One glutamate stands out at this site. It sits on a helix of the target and offers a negative charge at the edge of an otherwise largely apolar patch, and the starting binder reaches it from two different loops. The target is pimeloyl-ACP methyl ester carboxylesterase from Herbiconiux; the binder is a nanobody, a single antibody domain that makes contact mostly through its three CDR loops. The structures and the outcomes below are all computed, and none has been measured.

Target sequence: MPVVMSQGVRIAYERFGDPAHPPVLLVHGFASSRDGNWLRAGWARPLIEGGFSGVAVDLRGHGESDRPRAIGAYGPARFHADLVGVLDELGLDSAHLLGYSLGARLSWELALRHPARVRSLVLGGMPVSGSFVGFDLAQARAAVEHAAGVDDPTTARYLAMMRADAGNDPQALLRLAEAVRRREFRPRERIPHQDMLIVAGSDDDIAAESEQLAAVIPHAAFLALPGRNHINAITSRVFKQATVEFLRSHA

Starting binder, which is the first reference: DVQLVESGGGSVQAGGSLRLSCAASGRTISTFTVAWFRQAPGKEREFVVAINAYSGKTSYADSVKGRFTISVDNAKDTVYLQMNSLKPEDTAVYYCAAALWDSYRSRLYTYWGLGTQVTVSS

Structure prediction before any mutation:
């Protein structure tokens, strides 16, 4: 597995398609991985057929990347340095970004901090109203460390996400969630200049207000995925097809 | 690839009606949002109306609400624009456009027809 060293953390990534084709950096969501969010969900083939190459990254704390347990390891500058480090390792001056959930927020933020590195944005399931809202980290920590009960549906849902992959490290993921929540996500205050496609499942509470956000951004388009929730949106053929069409229009 | 062909343009007196058609070929229209834009001489292209062919959701510019009605016939891959109570200020070239996403911005549409002239005389 190819890795890049980023501030003492190994960041795993996987390439697919013809490296001479325009690159797409694929950034997965919380408690997922490059494999689960993108490859097993069938994203490589449509992107390759659309004339793109891909770079799927395991975020720090996930997949085959290192999983530091210090909360200071999950600052936003750390995630952004990781993504830039992957681009630099591959000799890529810029890429299109395809981000889902946490990965969509990180892609938005990267476009603000390193605008010359980002060609366009496709942002699915983005937590427009805030990340990890209602996630009771103290209750979650007690559940992870002591098998304590959880009486809050939001906290139970995040714990279920963390436990869905036996390869996850719940202790690292809890520190990640705490660090990410400490920094408020306010997408209406600063808007990346790149053209963007904002995508949300119609049943996705976490991505609520995505249509409203897109409506106030002149260079944003919006796509609703009918009947899709936060979990199953990434398997949508409509999402994949619209992504490829959007990227081709902005290659 | 999608090709879009407009028809139904022409001349009419103020208060009259016209029906525009946008026929799509190459791909089924049911996955697209289809919009009408118009451009009068010396003016910028402006949004008129859109329909999401899958969901049926419509959006109208304020200047045409209550007078124009958009519809889709997915079996014929055709979008219709019924224009009633026409005014001289509706005079423009009307363009059909399509994309796999919703937008009111002409720049974000992928496929375009060549346009059809609508002239409304006083």
């Amino acid at each position: 597995m190819p890795v890049v060293m980023s501030q003492g953390v190994r960041i795993a990534y996987e390439r697919f398609g013809d490296p001479a084709h325009p690159p797409v950096l694929l950034v997965h969501g919380f408690a997922s991985s490059r494999d689960g969010n993108w490859l097993r969900a069938g994203w490589a083939r449509p992107l390759i057929e659309g004339g793109f190459s891909g770079v799927a990254v395991d975020l720090r704390g996930h997949g085959e990347s290192d999983r530091p347990r210090a909360i200071g390891a999950y600052g936003p500058a750390r995630f952004h340095a990781d993504l830039v480090g992957v681009l630099d390792e591959l000799g890529l001056d810029s890429a299109h970004l395809l981000g889902y959930s946490l990965g969509a927020r990180l892609s938005w933020e990267l476009a603000l901090r390193h605008p010359a590195r980002v060609r366009s944005l496709v942002l699915g399931g983005m937590p427009v109203s805030g990340s990890f809202v209602g996630f009771d980290l103290a209750q979650a920590r007690a559940a992870v460390e002591h098998a304590a009960g959880v009486d809050d549906p939001t906290t139970a849902r995040y714990l279920a996400m963390m436990r869905a992959d036996a390869g996850n490290d719940p202790q690292a993921l809890l520190r990640l969630a705490e660090a990410v929540r400490r920094r408020e996500f306010r997408p209406r205050e600063r808007i990346p200049h790149q053209d963007m496609l904002i995508v949300a499942g119609s049943d996705d509470d976490i991505a609520a207000e995505s249509e409203q956000l897109a409506a106030v951004i002149p260079h944003a388009a919006f796509l609703a995925l009918p009947g899709r929730n936060h979990i199953n949106a990434i398997t949508s053929r409509v999402f994949k097809q619209a992504t490829v069409e959007f990227l081709r229009s902005h290659a | 690839d999608v090709q879009l062909v407009e028809s139904g343009g022409g001349s009419v007196q103020a208060g009259g009606s016209l029906r525009l058609s946008c026929a799509a070929s190459g791909r089924t229209i049911s996955t697209f949002t289809v919009a009408w834009f118009r451009q009068a001489p010396g003016k910028e292209r402006e949004f008129v109306v859109a329909i999401n062919a899958y969901s049926g959701k419509t959006s109208y510019a304020d200047s045409v609400k209550g007078r124009f009605t958009i519809s889709v016939d997915n079996a014929k891959d055709t979008v219709y624009l019924q224009m009633n109570s026409l005014k001289p200020e509706d005079t423009a070239v009307y363009y059909c456009a399509a994309a796999l996403w919703d937008s009111y911005r002409s720049r974000l549409y992928t496929y375009w027809g060549l346009g059809t002239q609508v002239t409304v005389s006083s």

Numbering runs sequentially along each chain, so the binder's numbers do not follow an antibody scheme. A swap written L100F replaces leucine 100 with phenylalanine.

The glutamate is the target's E245. In the starting design, binder R27 in CDR1 forms a salt bridge with it, Y111 in CDR3 hydrogen-bonds to it, and L100 and W101, also in CDR3, pack against it. W101 reaches further, over L197, A221, A242 and F246 of the target. At the other side of the site, CDR2 places K57 in a salt bridge with target E211 and Y54 against P226. The rest of CDR3 runs along a target strand and its neighbouring loop: D102 makes a backbone-to-backbone hydrogen bond with F222 while its acidic side chain lies near E211, R105 rests on P218, R107 pairs with D195, and L108 covers H219 and A220.

### Step 1: L100F

The swap is in CDR3, where the reference's L100 lies against Q241, A242 and E245 on a target helix. Phenylalanine keeps the side chain apolar but makes it larger, flat and aromatic.

The variant is far inferior by the score, and the reference stays. The model does not settle on a position for F100. Probably the space beside this helix suits leucine's size and shape better than a ring.

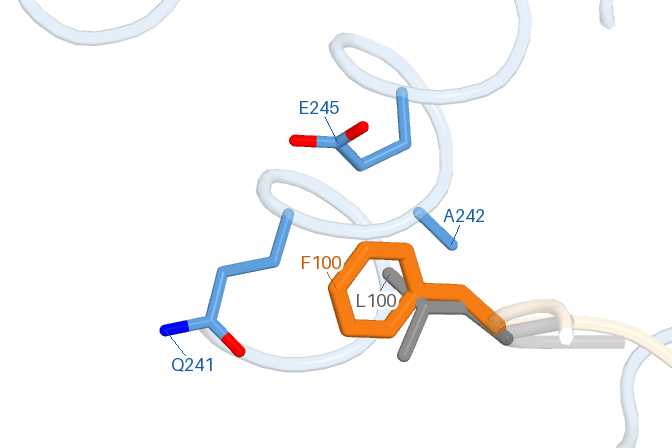
Close-up of L100F with target residues Q241, A242 and E245; the old side chain is gray, the new one orange and the target blue. Only one of the repeated predictions is pictured each time, with dashes for its possible hydrogen bonds; the description keeps to bonds found in a majority of the models.

### Step 2: K57N

K57, in CDR2, holds a salt bridge with the target's E211. Asparagine is shorter, and polar without a charge.

By the score this swap is inferior, so K57 is kept. N57 has no reliably modelled placement. The likely reason is charge: a neutral side chain cannot form a salt bridge with E211.

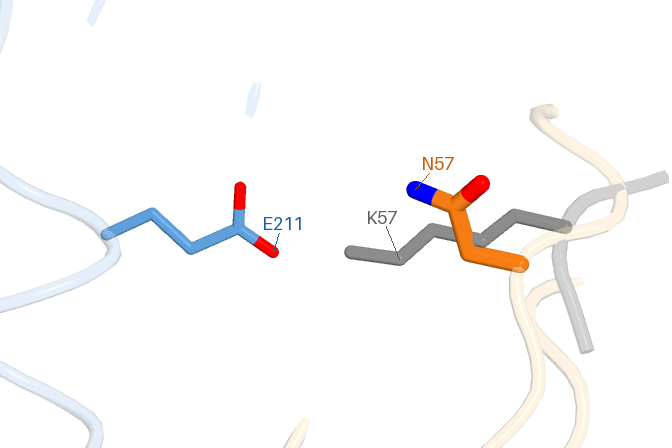
Close-up of K57N with target residue E211.

### Step 3: R105L

R105 sits in CDR3 and packs on the target's P218, with no acidic partner among its contacts. Leucine gives up the positive charge and offers a shorter, apolar side chain.

The result is superior by the score, and R105L becomes the reference. L105 now packs on H219, next door to P218. An apolar side chain presumably fits this surface better than a charged one that has no partner.

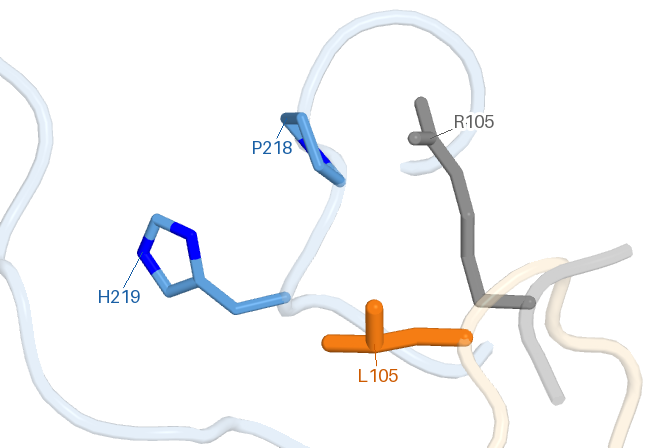
Close-up of R105L with target residues P218 and H219.

### Step 4: T110R

T110 lies late in CDR3 and has only marginal contact with the target, at S249. Arginine adds length and a positive charge.

The score places the variant as inferior, and the reference keeps T110. R110 does gain a contact, since it packs on the target's R248, but that residue is also positively charged. Repulsion between the two arginines is the probable cost.

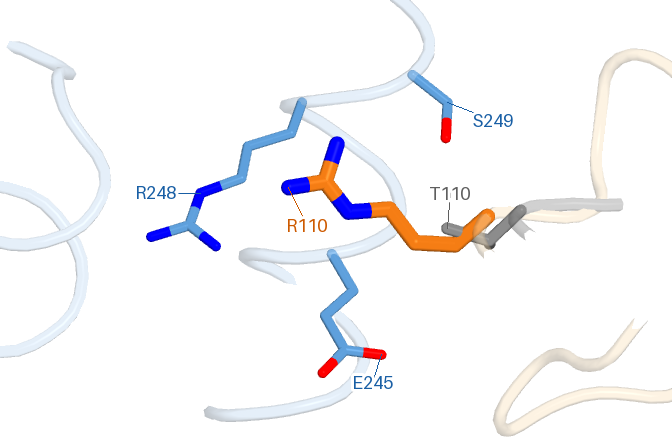
Close-up of T110R with target residues E245, R248 and S249.

### Step 5: D102F and Y104R

Two CDR3 swaps are made together. D102 bonds backbone to backbone with the target's F222, while its negative side chain sits close to the equally negative E211. Y104 has no lasting contact with the target. Phenylalanine replaces the first and arginine the second.

The pair is superior by the score, and both swaps enter the reference. F102 keeps the backbone hydrogen bond to F222, and R104 still has no lasting contact. Relief of the repulsion between D102 and E211 may contribute, but the swaps are not tested apart, so the gain belongs to the pair.

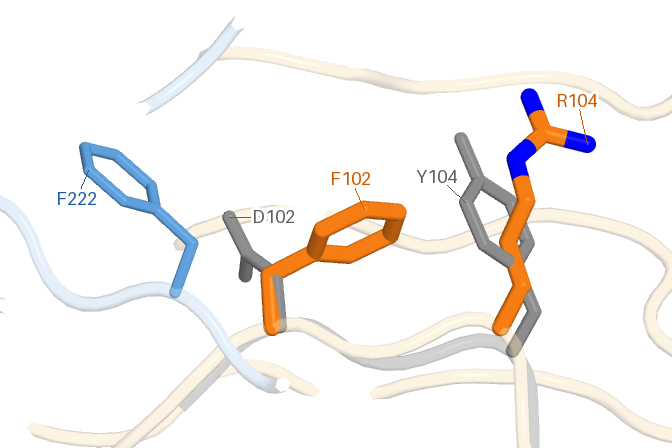
Close-up of D102F and Y104R with target residue F222.

### Step 6: R107H

R107, in CDR3, forms a salt bridge with D195 in a loop of the target. Histidine is shorter and carries at most a partial positive charge near neutral pH.

This variant is far inferior by the score; R107 remains in the reference. H107 does not lose D195 altogether: it hydrogen-bonds to the aspartate and packs on it. That exchange is evidently not enough, probably because arginine's full charge suits an acidic partner better.

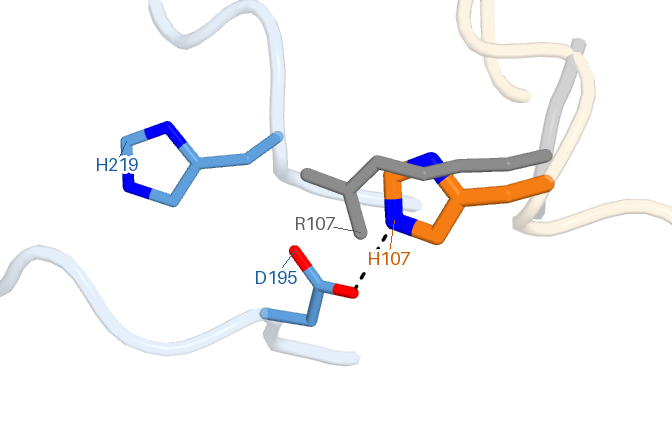
Close-up of R107H with target residues D195 and H219.

### Step 7: L105Y

The reference now has L105 packed on the target's H219. Tyrosine brings an aromatic ring and a hydroxyl group to the same spot.

Judged by the score, the swap is far inferior, and L105 stays. Yet the modelled contacts look fuller: Y105 packs on both P218 and H219, and the neighbouring L108 adds A221. These contacts do not explain the drop. They do show that touching more of the target need not mean a better predicted binder.

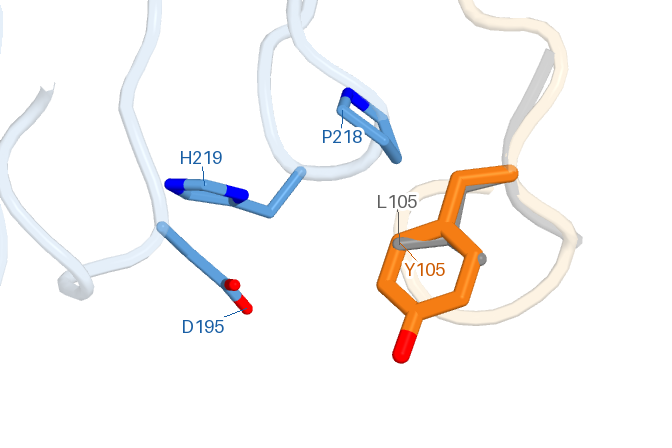
Close-up of L105Y with target residues D195, P218 and H219.

### Step 8: K57R and L108V

One swap falls in CDR2 and one in CDR3. K57 holds its salt bridge with E211, and L108 packs on D195, H219 and A220 of the target. Arginine preserves the positive charge at 57, while valine trims the apolar side chain at 108.

Together they are far inferior by the score, so neither is carried forward. Neither R57 nor V108 is placed with confidence. Valine's smaller size may leave the surface around H219 less well covered, but the test cannot say how much of the loss comes from either position.

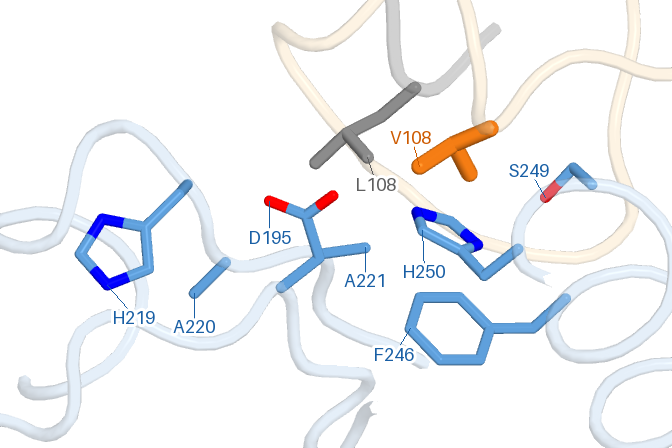
Close-up of L108V with target residues D195, H219, A220, A221, F246, S249 and H250.

### Step 9: K57I and L105F

K57 is changed again, this time to isoleucine, which is apolar and uncharged. In the same variant L105, packed on the target's H219, becomes phenylalanine.

The double swap is far inferior by the score, and the reference is unchanged. The model is unsure of both new side chains. Isoleucine cannot replace the salt bridge with E211, which probably accounts for part of the loss; the share due to F105 remains open.

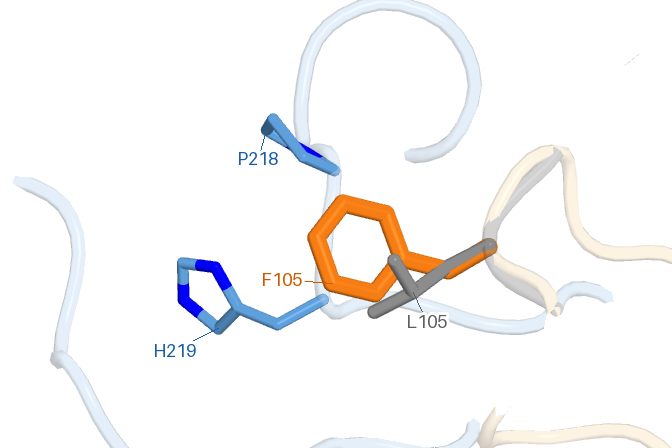
Close-up of L105F with target residues P218 and H219.

### Step 10: S103M and T110R

S103, in the middle of CDR3, packs on the target's A221. T110 makes only slight contact, now with E245. Methionine puts a long, flexible apolar chain at 103, and arginine returns at 110.

By the score the combination is far inferior, and both original residues stay. Neither M103 nor R110 has a trustworthy position. Methionine may be too long for the space facing A221, though T110R is part of this variant too and the blame cannot be divided.

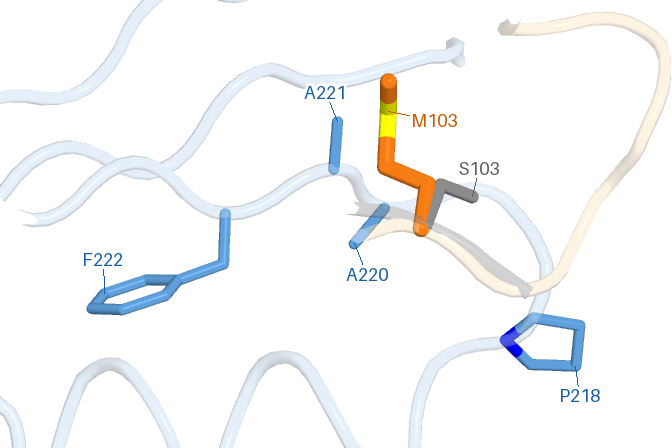
Close-up of S103M, laid onto the earlier design's pose, with target residues P218, A220, A221 and F222.

### Step 11: F102Y

F102 contributes a backbone-to-backbone hydrogen bond with the target's F222. Tyrosine differs from phenylalanine by a single hydroxyl group.

The two are level by the score, and F102 is retained. Y102 keeps the same backbone bond. The added hydroxyl seems to find neither a useful partner nor a serious obstacle.

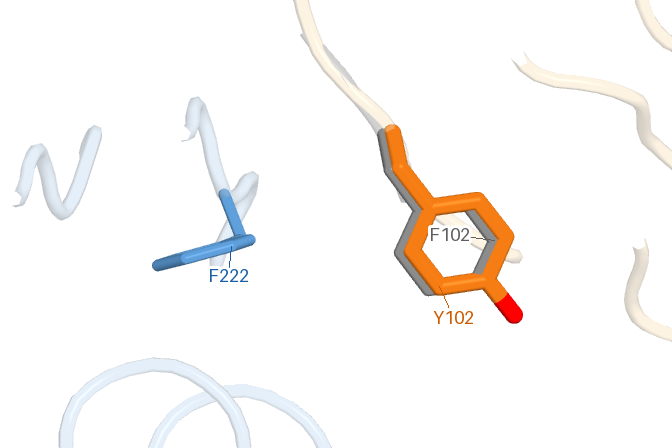
Close-up of F102Y with target residue F222.

### Step 12: L105W

L105, resting on the target's H219, is exchanged for tryptophan, the largest of the aromatic side chains.

Tryptophan proves inferior by the score, and leucine holds its place. W105 packs on P218 instead of H219, while nearby L108 picks up A221 and H250. A bulky ring here may disturb how the loop sits, even as other contacts appear.

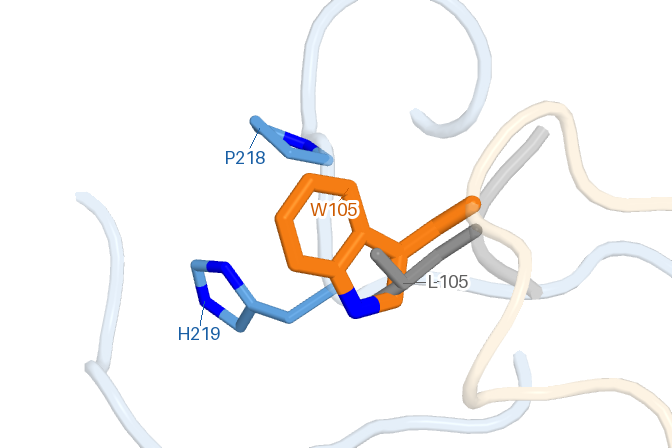
Close-up of L105W with target residues P218 and H219.

### Step 13: F102L

Position 102 is tried once more. F102 has its backbone bond to the target's F222, and leucine would keep the side chain apolar while removing the aromatic ring.

The variant is inferior by the score, so F102 stays. L102 makes the same backbone bond, which means that bond cannot account for the difference. The ring itself probably helps, in line with tyrosine's equal standing here.

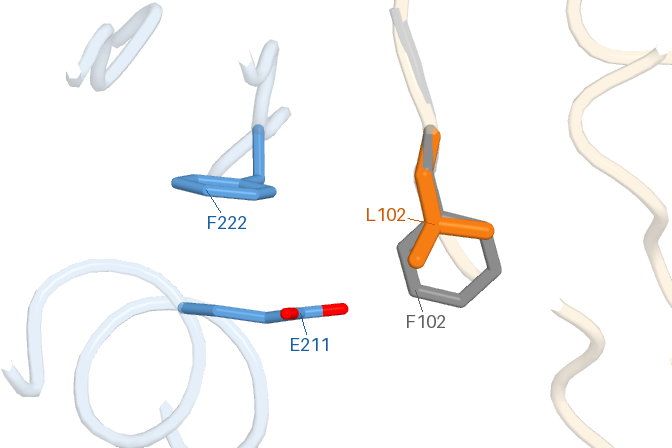
Close-up of F102L with target residues E211 and F222.

### Step 14: W101G

W101 is the broad apolar contact of CDR3, packing on L197, A221, A242, E245 and F246 of the target. Glycine has no side chain beyond a hydrogen atom.

The outcome is far inferior by the score, and W101 is kept. G101 only grazes F222 and L223. The simplest inference is that the tryptophan's large apolar surface is missed.

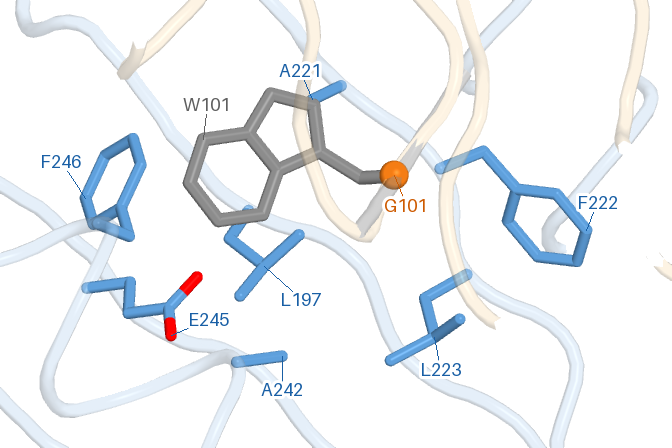
Close-up of W101G with target residues L197, A221, F222, L223, A242, E245 and F246.

### Step 15: W101V

The same tryptophan, with the same contacts across the target's strands and helix, is now replaced by valine, which is apolar but much smaller.

Valine too is far inferior by the score, and the reference does not change. No dependable position emerges for V101. Being apolar is apparently not sufficient at 101; size, and perhaps aromatic character, seems to be needed as well.

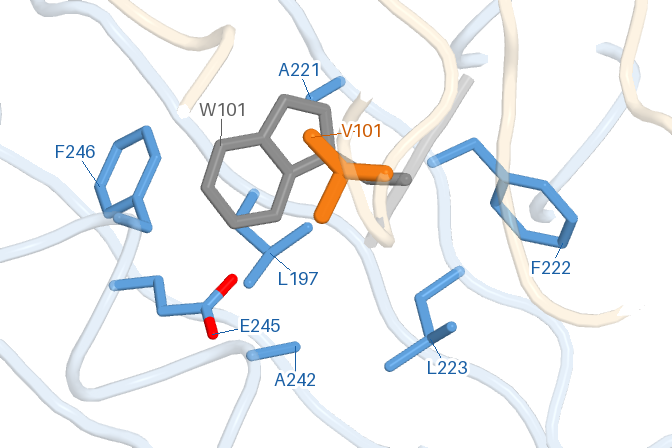
Close-up of W101V with target residues L197, A221, F222, L223, A242, E245 and F246.

### Step 16: S103A

S103 packs on the target's A221. Alanine is about as small as serine but lacks the hydroxyl group.

This swap is superior by the score, and S103A joins the reference. A103 packs on A221 just as serine did. A small apolar side chain facing another alanine probably avoids burying a hydroxyl that has no listed partner.

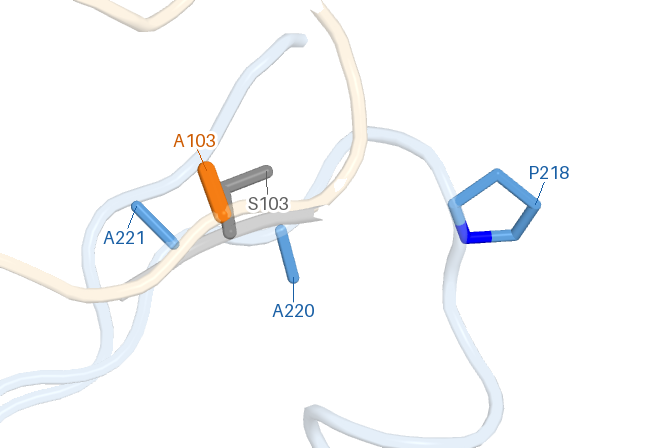
Close-up of S103A with target residues P218, A220 and A221.

### Step 17: L108Y

In the current reference L108 packs on the target's D195 and H219. Tyrosine is larger, aromatic, and able to form hydrogen bonds.

The score makes it far inferior, and L108 stays. Y108 nevertheless gains a great deal locally: it packs on D195, H219, A221 and F246, and its side chain hydrogen-bonds to D195 and to the backbone of H219. K57 also packs on E211. Elsewhere, R27 loses its salt bridge with E245. That loss may be part of the price of fitting a larger residue.

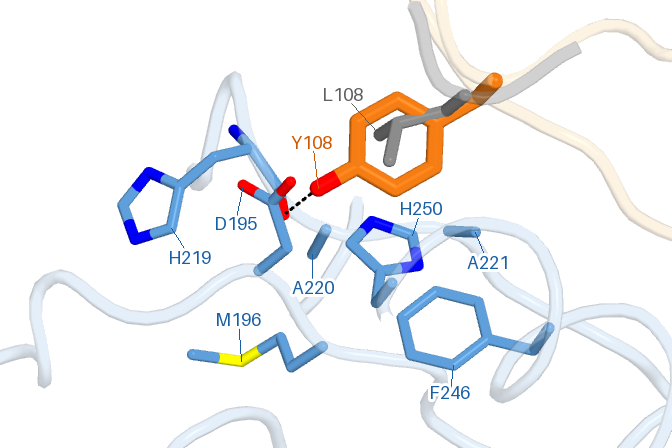
Close-up of L108Y with target residues D195, M196, H219, A220, A221, F246 and H250.

### The resulting design

The best design is the reference after S103A. It differs from the start by D102F, S103A, Y104R and R105L, and it is far superior to the start by the score. Its interface is modelled with confidence, though whether it binds in reality is unknown.

Final binder: DVQLVESGGGSVQAGGSLRLSCAASGRTISTFTVAWFRQAPGKEREFVVAINAYSGKTSYADSVKGRFTISVDNAKDTVYLQMNSLKPEDTAVYYCAAALWFARLSRLYTYWGLGTQVTVSS

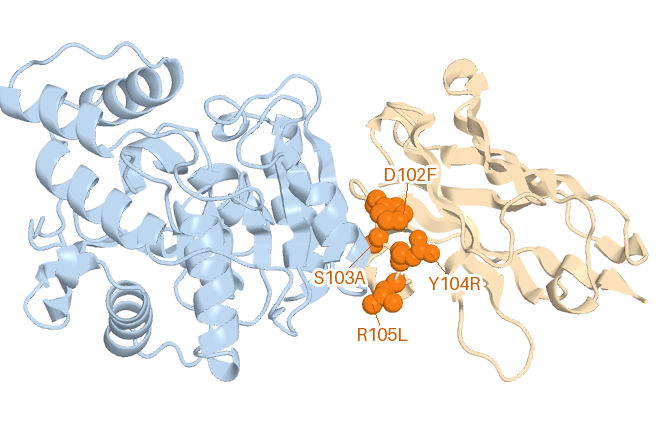
The whole final complex, with the target pale blue, the binder pale orange, and the side chains that differ from the start shown as orange spheres.

### What this target wants from a binder

The predictions favor a large aromatic anchor at binder position 101, spread over L197, A221, A242, E245 and F246; glycine and valine both fail to replace tryptophan. Beside it, position 100 favors leucine over phenylalanine.

Around this apolar center, positive charges should meet the target's acids. Arginine at 107 suits D195, and histidine is a poor substitute. Lysine at 57 suits E211: neutral asparagine is predicted to be worse, while isoleucine and arginine were tried only alongside other swaps. R27 pairs with E245 and Y54 packs on P226, but neither was varied. Extra positive charge at 110, near R248, is best avoided.

Along the strand and loop from P218 to F222, the predictions favor modest apolar side chains. Leucine at 105 outranks arginine, tyrosine and tryptophan; phenylalanine was tested only in a pair. Leucine at 108 outranks tyrosine, with valine likewise untested alone. Alanine at 103 outranks serine, and methionine's part in its failed pair is unclear. Position 102 favors an aromatic ring, with phenylalanine and tyrosine level and leucine behind; the advantage over aspartate arrived together with Y104R, so it is less certain.

The broader lesson is to match charge and size at each position before seeking more contact. Several larger side chains touch more of this target and are still predicted to bind less well.